Scientist: Which surface does this nanobody cover? The target is a bacterial protein containing a valyl-tRNA synthetase tRNA-binding arm domain.

Target sequence: MPLRELAAELYRLTRKVEDLEKRLAALGSAPSPERTTLEAELFQAKKDRDHLRKVLEAKKEKPLV

Starting nanobody: EVQLVESGGGLVQAGDSLRLSCTASGRTKGLQLMAWFRQAPGKEREFVSVILWNSVETDYADSVRGRFSISADSAKNTVYLQMNSLKPEDTAVYYCAVVMDELDEEYGVEEFVIHWGQGTQVTVSS

The two are predicted to dock like this:
Amino acid sequence: MPLRELAAELYRLTRKVEDLEKRLAALGSAPSPERTTLEAELFQAKKDRDHLRKVLEAKKEKPLV
Amino acid sequence: EVQLVESGGGLVQAGDSLRLSCTASGRTKGLQLMAWFRQAPGKEREFVSVILWNSVETDYADSVRGRFSISADSAKNTVYLQMNSLKPEDTAVYYCAVVMDELDEEYGVEEFVIHWGQGTQVTVSS
């Protein structure tokens, strides 16, 4: 994965996580179908971000040739 | 706790050069990469360039490759974007961004966090 694609995806996913967290905070703590949907979207976005974090860590540990 | 300060924007003519700077200050431990994005009026923010922190690895969007150069001064926690052969389509607000590992004290785990600078306006007239 080229560094530009990795950087763009990390930034996109991080922005998505931040947006979802703000929307959940504005929604409040009461259970609702909307809250459940946002929580599922947040979980998936964090999972995708953590995958790209592992890709980045692999780049830092391997010397470039 | 980390602050990003961008500078170097301005109004220039097509063909001119500008050099942008972004300095990270405060709690900068865990910095993984620094990047430049830009946003033109009515458009989505788009990737410009990235440098892997403490590395020679850099990359660029195709629209700026060969004209822009990213570099870093690790001792000053500063990244630069040298912009040569500027075109009117390069007109945008340029944002510095950093991706860092930060400890989430509530849950005791490290998370990737992105911090954005305030943006600096670059205007290129024909």

Colleague: It covers a mostly helical face, where the target's L3, A7, L10, Y11 and L56 offer hydrophobic surface beside the positive R4, R49, R53, K59 and K60. The structures and binding outcomes I describe all come from computation, and none is measured. Nanobody numbering simply runs along the sequence, and mutated positions are always the binder's.

Scientist: The first variant has L to G at position 52 in CDR2 and D to N at 101 in CDR3. L52 rests against the target's L56 and K60, and D101 forms a salt bridge with its R53. Should I prioritize it?

Colleague: No, predicted binding falls sharply, and no reliable pose emerges. Glycine removes a hydrophobic side chain and asparagine removes a charge, so either could be responsible.

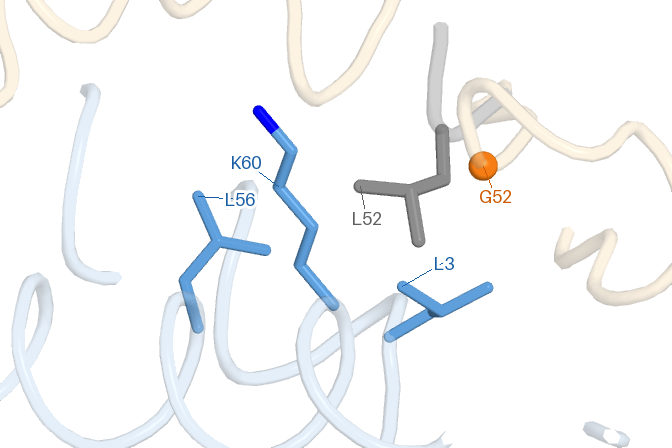
L to G at 52 near the target's L3, L56 and K60, with the old side chain gray, the new residue orange and target residues blue. Throughout, dashed lines are the polar contacts of just the one model drawn; only those that persist from model to model count as bonds in the text.

Scientist: How do A to S at 97 and I to L at 114, both in CDR3, alter recognition? A97 has no steady partner, and I114 touches the target's T14.

Colleague: Predicted recognition is essentially unchanged. S97 hydrogen-bonds to the target's Y11, and L114 touches both Y11 and T14. The binder's D59 loses its salt bridge to the target's R4, which may offset those gains.

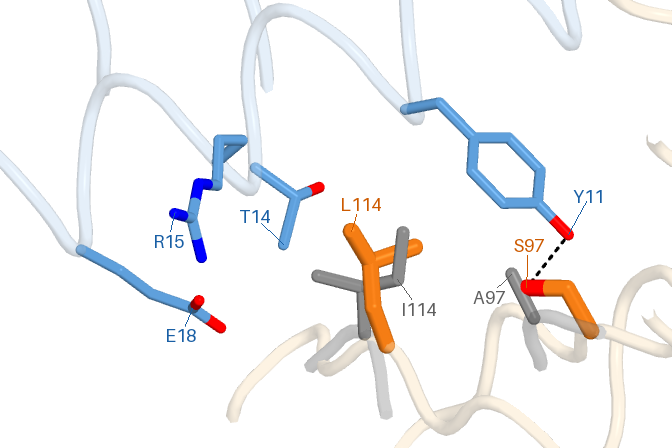
I to L at 114 and A to S at 97, with the target's Y11 and T14.

Scientist: Take I to L at 114 with F to R at 112. In CDR3, F112 lies against the target's L10, R49, R53 and L56, with a backbone hydrogen bond to R49. What happens to the bound state?

Colleague: Its modelled stability is about the same. R112 finds no steady partner, and the binder's D101 loses its salt bridge. Meanwhile L114 reaches the target's Y11, and the binder's L31 and E102 meet the target's K60 and R53, respectively, perhaps compensating.

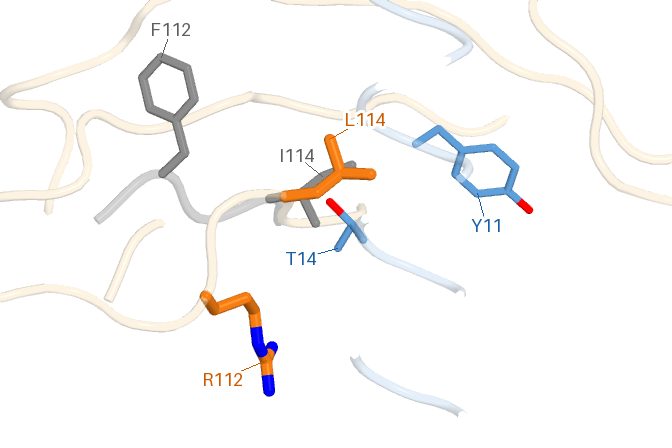
F to R at 112 and I to L at 114 near the target's Y11 and T14, with the old binder overlaid on the new pose.

Scientist: Rate E to Q at 57 with D to E at 59, in CDR2. E57 touches the target's L3 and pairs with its K59. D59 hydrogen-bonds to the backbone of the target's L3 and R4 and forms a salt bridge with R4.

Colleague: Most likely harmful: predicted binding is weaker, with no dependable pose. Glutamine gives up a charge, while glutamate's extra carbon may misplace the group that accepts those backbone hydrogen bonds.

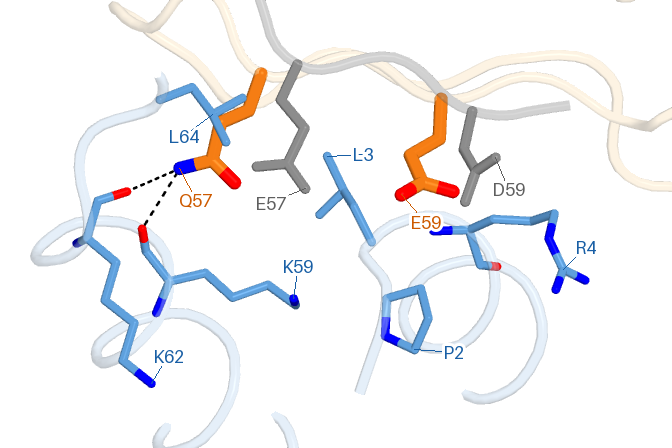
D to E at 59 and E to Q at 57, with the target's L3, R4 and K59.

Scientist: Do E to L at 110 and F to L at 112 strengthen binding? E110, in CDR3, has a salt bridge and a backbone hydrogen bond to the target's R53, and F112 covers the patch around the target's L10.

Colleague: Yes, predicted binding strengthens, and this becomes the parent sequence. L110 lies against the target's R53, and L112 against its L10, R53 and L56. Arginine's hydrocarbon stem can pair with nonpolar groups, so the leucines may fit this patch well, though neither can take the credit alone.

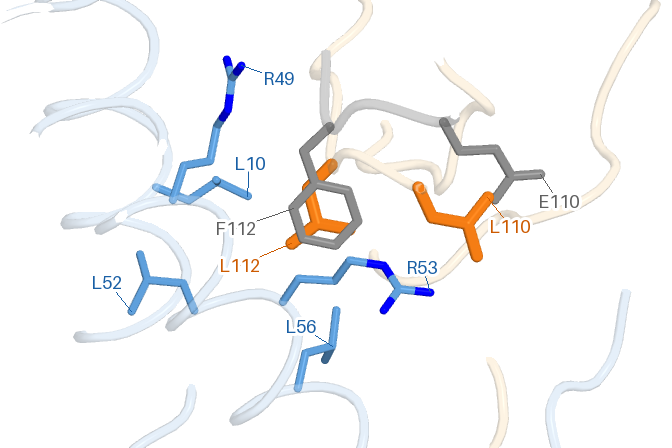
F to L at 112 and E to L at 110, with the target's L10, R53 and L56.

Scientist: Should I prioritize G to Y at 30 in CDR1 with N to W at 54 in CDR2? Neither original residue has a steady target contact.

Colleague: There is no particular reason to, as predicted binding hardly moves. Y30 stays unengaged. W54 reaches the target's L56 and K60, but the binder's Q32 and L52 stop nestling against K60, so it may just trade contacts.

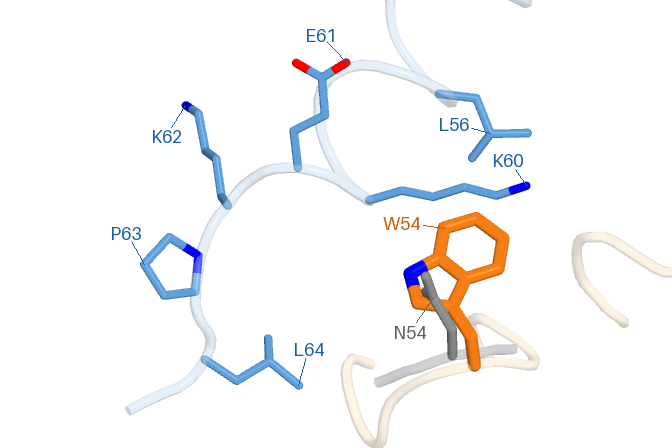
N to W at 54, with the target's L56 and K60.

Scientist: How do D to S at 101 and I to T at 114 affect recognition? In the parent sequence, D101 pairs with the target's R53 but sits near its negative E57, and I114 touches its L10 and Y11.

Colleague: Predicted recognition worsens. S101 has no steady partner, T114 touches the target's T14 instead, and the binder's L110 leaves R53. Thinner hydrophobic coverage is a plausible cause.

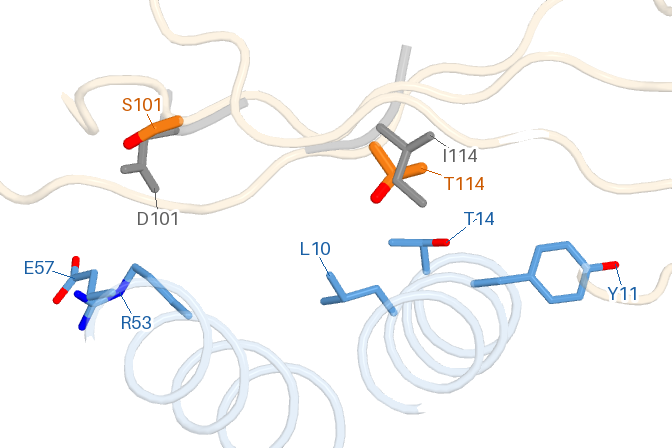
I to T at 114 and D to S at 101, with the target's L10, Y11, T14 and R53.

Scientist: What do V to Q at 50 and W to M at 53, in CDR2, do to the bound state? V50 sits on the target's L3 and A7, while W53 has no steady contact.

Colleague: In the model it is about as stable as before. Q50 touches the target's E5 and L6 and hydrogen-bonds to the backbone of L6 and A7, which may replace what valine provides. M53 stays unengaged.

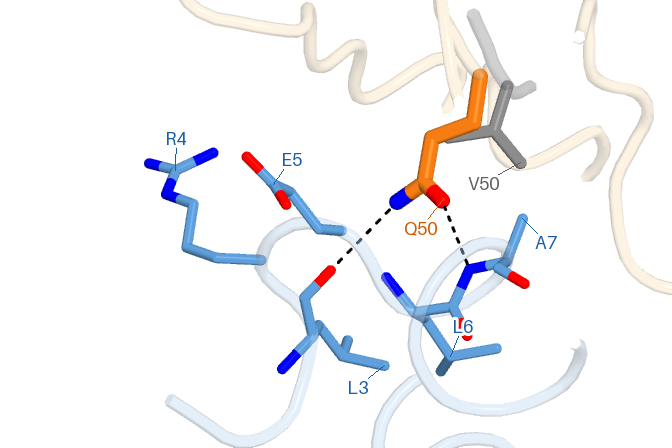
V to Q at 50, with the target's L3, E5, L6 and A7.

Scientist: Rate L to F at 52, E to A at 57 and V to A at 99 in CDR3. L52 touches the target's K60, E57 its L3 and K59, and V99 its L10.

Colleague: Strongly harmful, by prediction, leaving no trustworthy pose. The alanines remove a charge and some hydrophobic surface, and phenylalanine adds bulk. Their effects can't be separated.

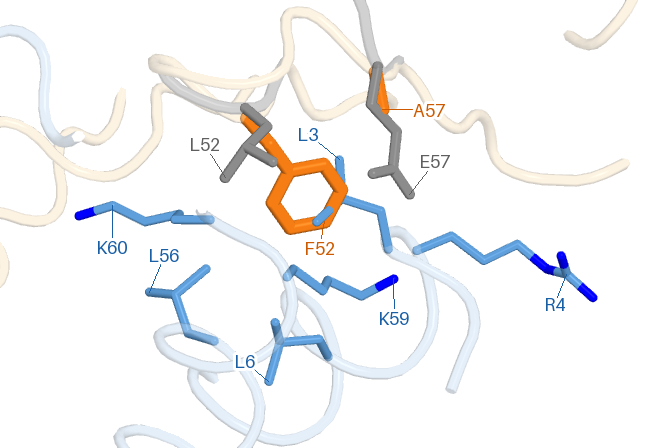
L to F at 52 and E to A at 57, overlaid on the earlier pose beside the target's L3, K59 and K60.

Scientist: Does Q to F at 32 in CDR1, with D to S at 101, strengthen binding? Q32 touches the target's L56 and hydrogen-bonds to its K60, and D101 pairs with its R53.

Colleague: No, binding is expected to weaken. F32 lies against the target's L56, E57 and K60, S101 only grazes R53, and the binder's L112 loses L56. The ring may not make up for the lost polar interactions.

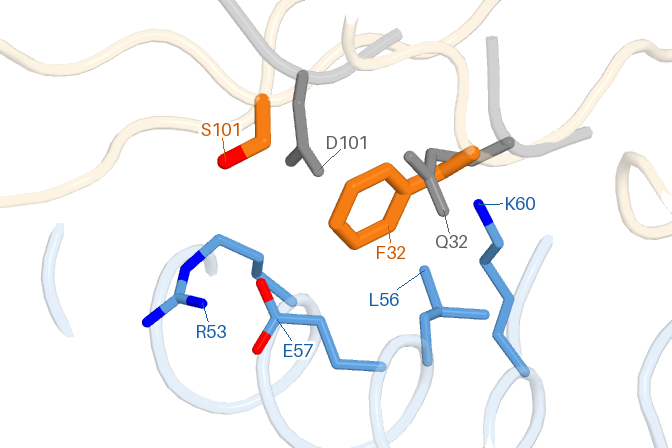
Q to F at 32 and D to S at 101, with the target's R53, L56, E57 and K60.

Scientist: Should I prioritize D to R at 59 with D to P at 101? These aspartates pair with the target's R4 and R53, respectively.

Colleague: No, predicted binding drops steeply, and the pose is uncertain. Arginine would bring positive charge to the target's R4 and can't accept the backbone hydrogen bonds. Proline could also distort CDR3.

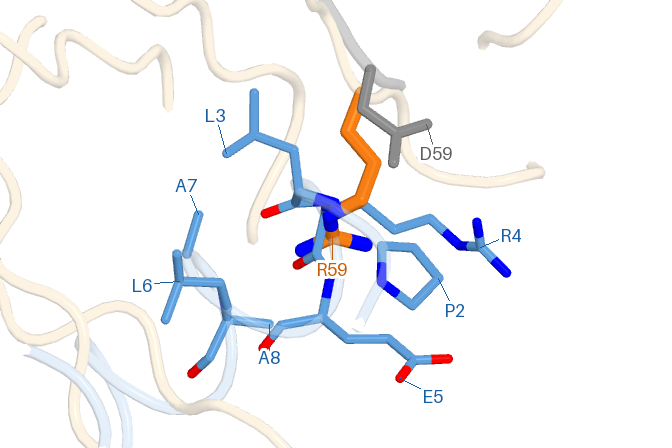
D to R at 59, overlaid on the earlier pose beside the target's L3 and R4.

Scientist: How do D to Y at 59 and L to E at 110 alter recognition? D59 holds the backbone of the target's L3 and R4, and L110 rests on its R53.

Colleague: Predicted recognition is far worse, with no credible pose. The starting design binds in the model with E110, so I suspect the tyrosine more: it is large and uncharged where a short acid fits.

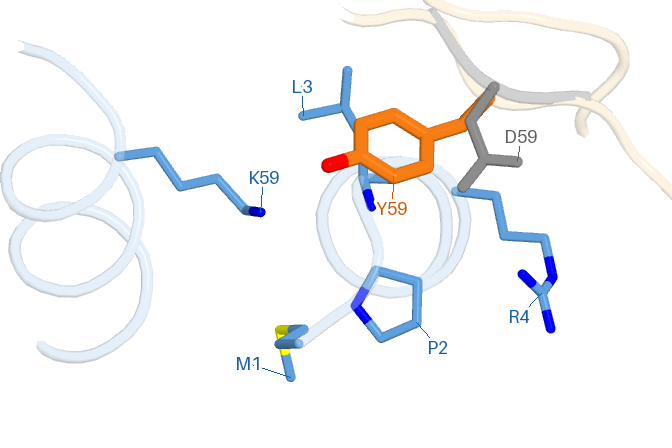
D to Y at 59, overlaid on the earlier pose beside the target's P2, L3 and R4.

Scientist: How does the bound state respond to G to A at 30 and L to F at 112? G30 has no steady partner, and L112 touches the target's L10, R53 and L56.

Colleague: It is predicted to be destabilised. A30 is unengaged and F112 keeps the same partners, but the binder's D59 loses its salt bridge and Q32 fits less closely against the target's K60. The larger ring may shift the binder, though alanine could also alter CDR1.

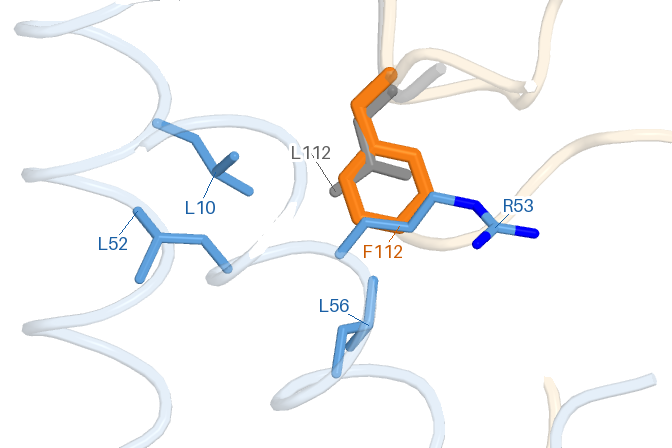
L to F at 112, with the target's L10, R53 and L56.

Scientist: Rate V to Y at 50, N to D at 54 and T to S at 58, all in CDR2. V50 covers the target's L3 and A7, N54 has no steady contact, and T58 only brushes L3.

Colleague: Very harmful, most likely: predicted binding falls greatly and no convincing pose appears. Tyrosine may be too bulky for valine's space, but it isn't tested alone.

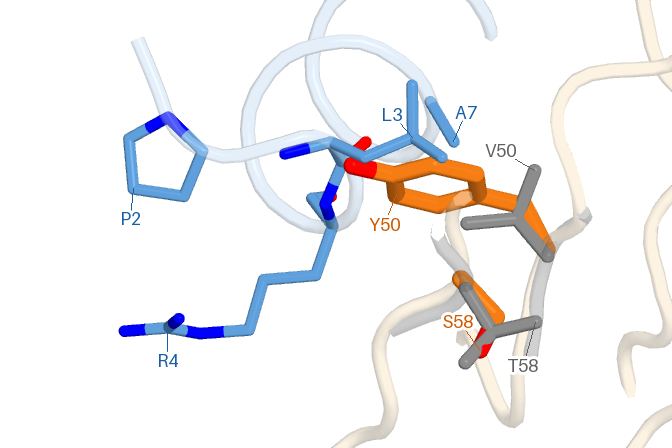
V to Y at 50 and T to S at 58, overlaid on the earlier pose beside the target's L3 and A7.

Scientist: Do K to D at 29 in CDR1, Q to V at 32 and D to A at 101 strengthen binding? K29 has no steady partner, Q32 meets the target's L56 and K60, and D101 its R53.

Colleague: No, modelled binding gets weaker. V32 keeps only L56, and D29 and A101 make no steady contact. The binder's L112 trades the target's L56 for R49, so lost polar contacts and shifted packing may both contribute.

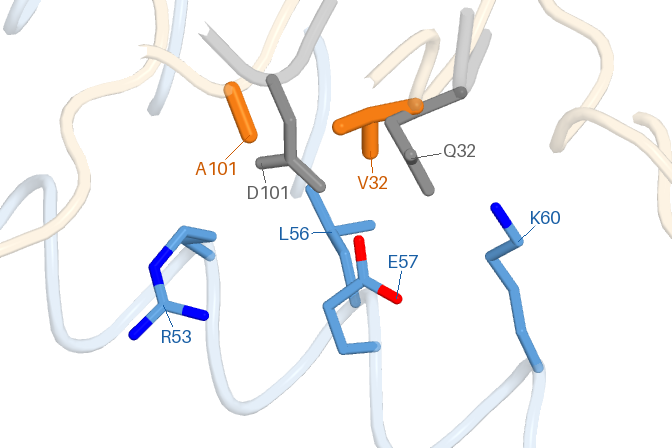
Q to V at 32 and D to A at 101, with the target's R53, L56 and K60.

Scientist: Should I prioritize L to V at 33 in CDR1 with I to A at 51 in CDR2? L33 touches the target's L3 and L56, and I51 skims L3.

Colleague: Not especially, since predicted binding stays level. V33 only brushes L56, A51 still skims L3, and the binder's I114 gains the target's T14. These positions seem to tolerate some trimming.

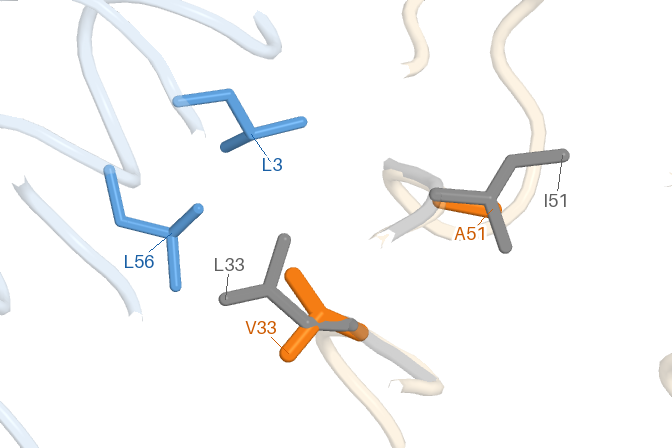
L to V at 33 and I to A at 51, with the target's L3 and L56.

Scientist: How do G to L at 30, V to L at 50 and L to F at 112 change recognition? G30 is unengaged, V50 meets the target's L3 and A7, and L112 its L10, R53 and L56.

Colleague: Predicted recognition deteriorates greatly, without a reliable pose. Every side chain grows, so crowding is possible. Size alone is an incomplete explanation, because glutamine is tolerated at 50 and tyrosine at 30.

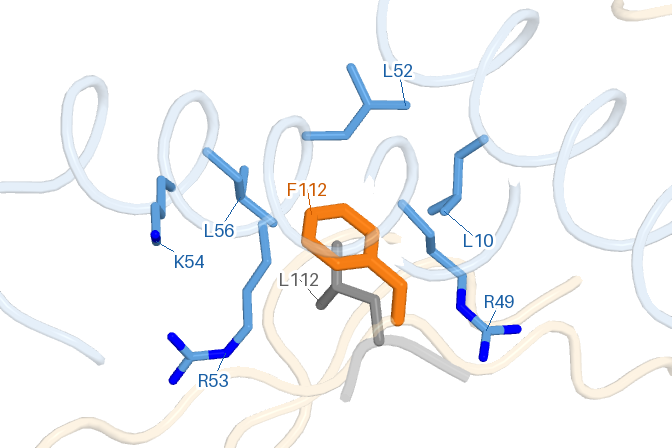
L to F at 112, overlaid on the earlier pose beside the target's L10, R53 and L56.

Scientist: What do Q to G at 32 and V to T at 109 in CDR3 do to the bound state? Q32 touches the target's L56 and hydrogen-bonds to its K60, while V109 has no steady partner.

Colleague: It is predicted to be stabilised, and this becomes the parent sequence. G32 only grazes those residues and T109 is unengaged. The binder's L33 gains the target's L6, while D101 loses its salt bridge. Glycine may let CDR1 settle differently, but the contacts don't clearly explain the gain.

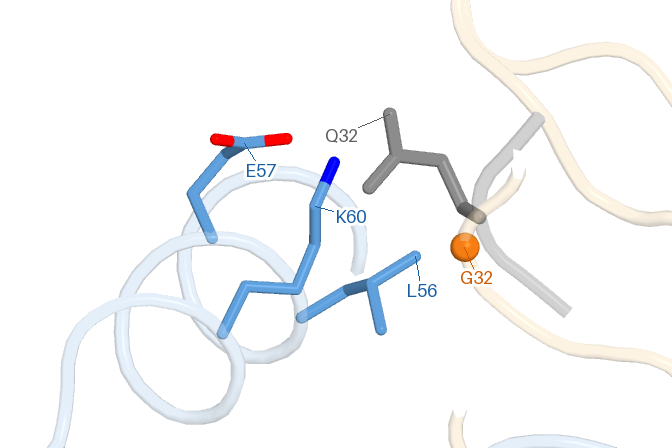
Q to G at 32, with the target's L56, E57 and K60.

Scientist: Rate L to I at 31 in CDR1, with M to R at 100 and D to G at 101 in CDR3. L31 brushes the target's K60, M100 is unengaged, and D101 now rests against the target's R53, still near its E57.

Colleague: Most likely beneficial: predicted binding improves, and these mutations are kept. I31 still brushes K60, and R100 and G101 have no steady partners. With its salt bridge already gone, removing the aspartate may relieve repulsion from the target's E57, though no variant isolates that.

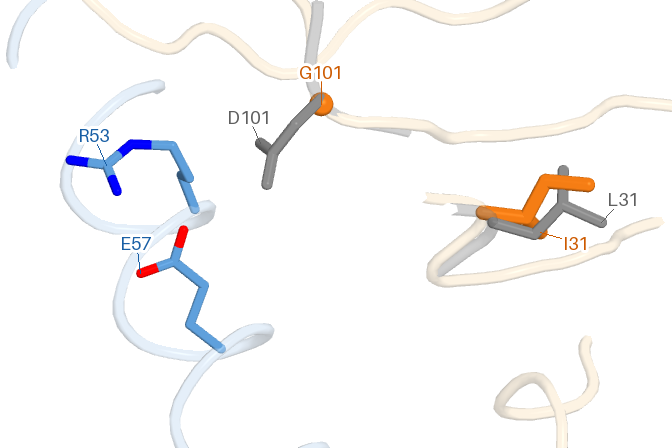
D to G at 101 and L to I at 31, with the target's R53 and E57.

Scientist: Which design is best overall?

Colleague: That last variant, which is predicted to bind far better than the start, with a confidently modelled interface. It carries I31, G32, R100, G101, T109, L110 and L112.

Final sequence: EVQLVESGGGLVQAGDSLRLSCTASGRTKGIGLMAWFRQAPGKEREFVSVILWNSVETDYADSVRGRFSISADSAKNTVYLQMNSLKPEDTAVYYCAVVRGELDEEYGTLELVIHWGQGTQVTVSS

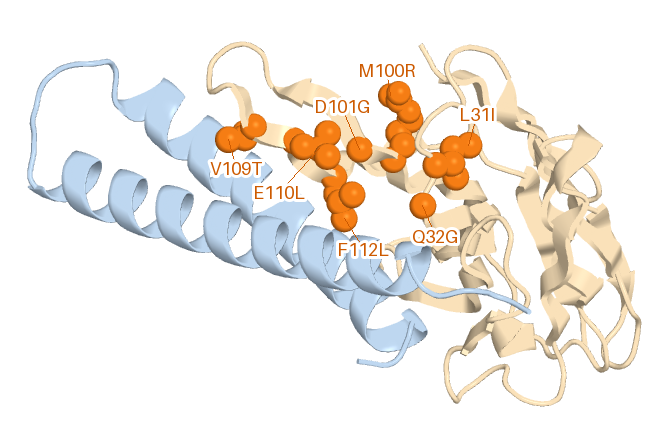
The final complex, with the target pale blue, the binder pale orange and side chains that differ from the start as orange spheres.

Scientist: So what does this target want from a binder?

Colleague: The predictions favor a hydrophobic center with well-placed acids around it. The binder's L110 and L112 cover the target's R53, with L112 also reaching L10 and L56. Binder V99 and I114 add to the cover on L10, and framework F37, R45 and W116 meet Y11. Binder F47, V50 and L52 cover the target's L3, R4 and A7 between them.

Among the acids, they favor the binder's D59 at the backbone of the target's L3 and R4, and its E57 beside the target's K59. Every variant replacing either fares worse, though always with other mutations. The binder's E111 also keeps its salt bridge to the target's R49.

The predictions discourage aromatic rings at 50 and 59, positive charge at 59, and a return to phenylalanine at 112. Glycines at 32 and 101 suit the final design, although other replacements there appear in variants with weaker predicted binding. Extra contacts alone are a poor guide, and a salt bridge to the target's R53 appears dispensable once leucines cover it.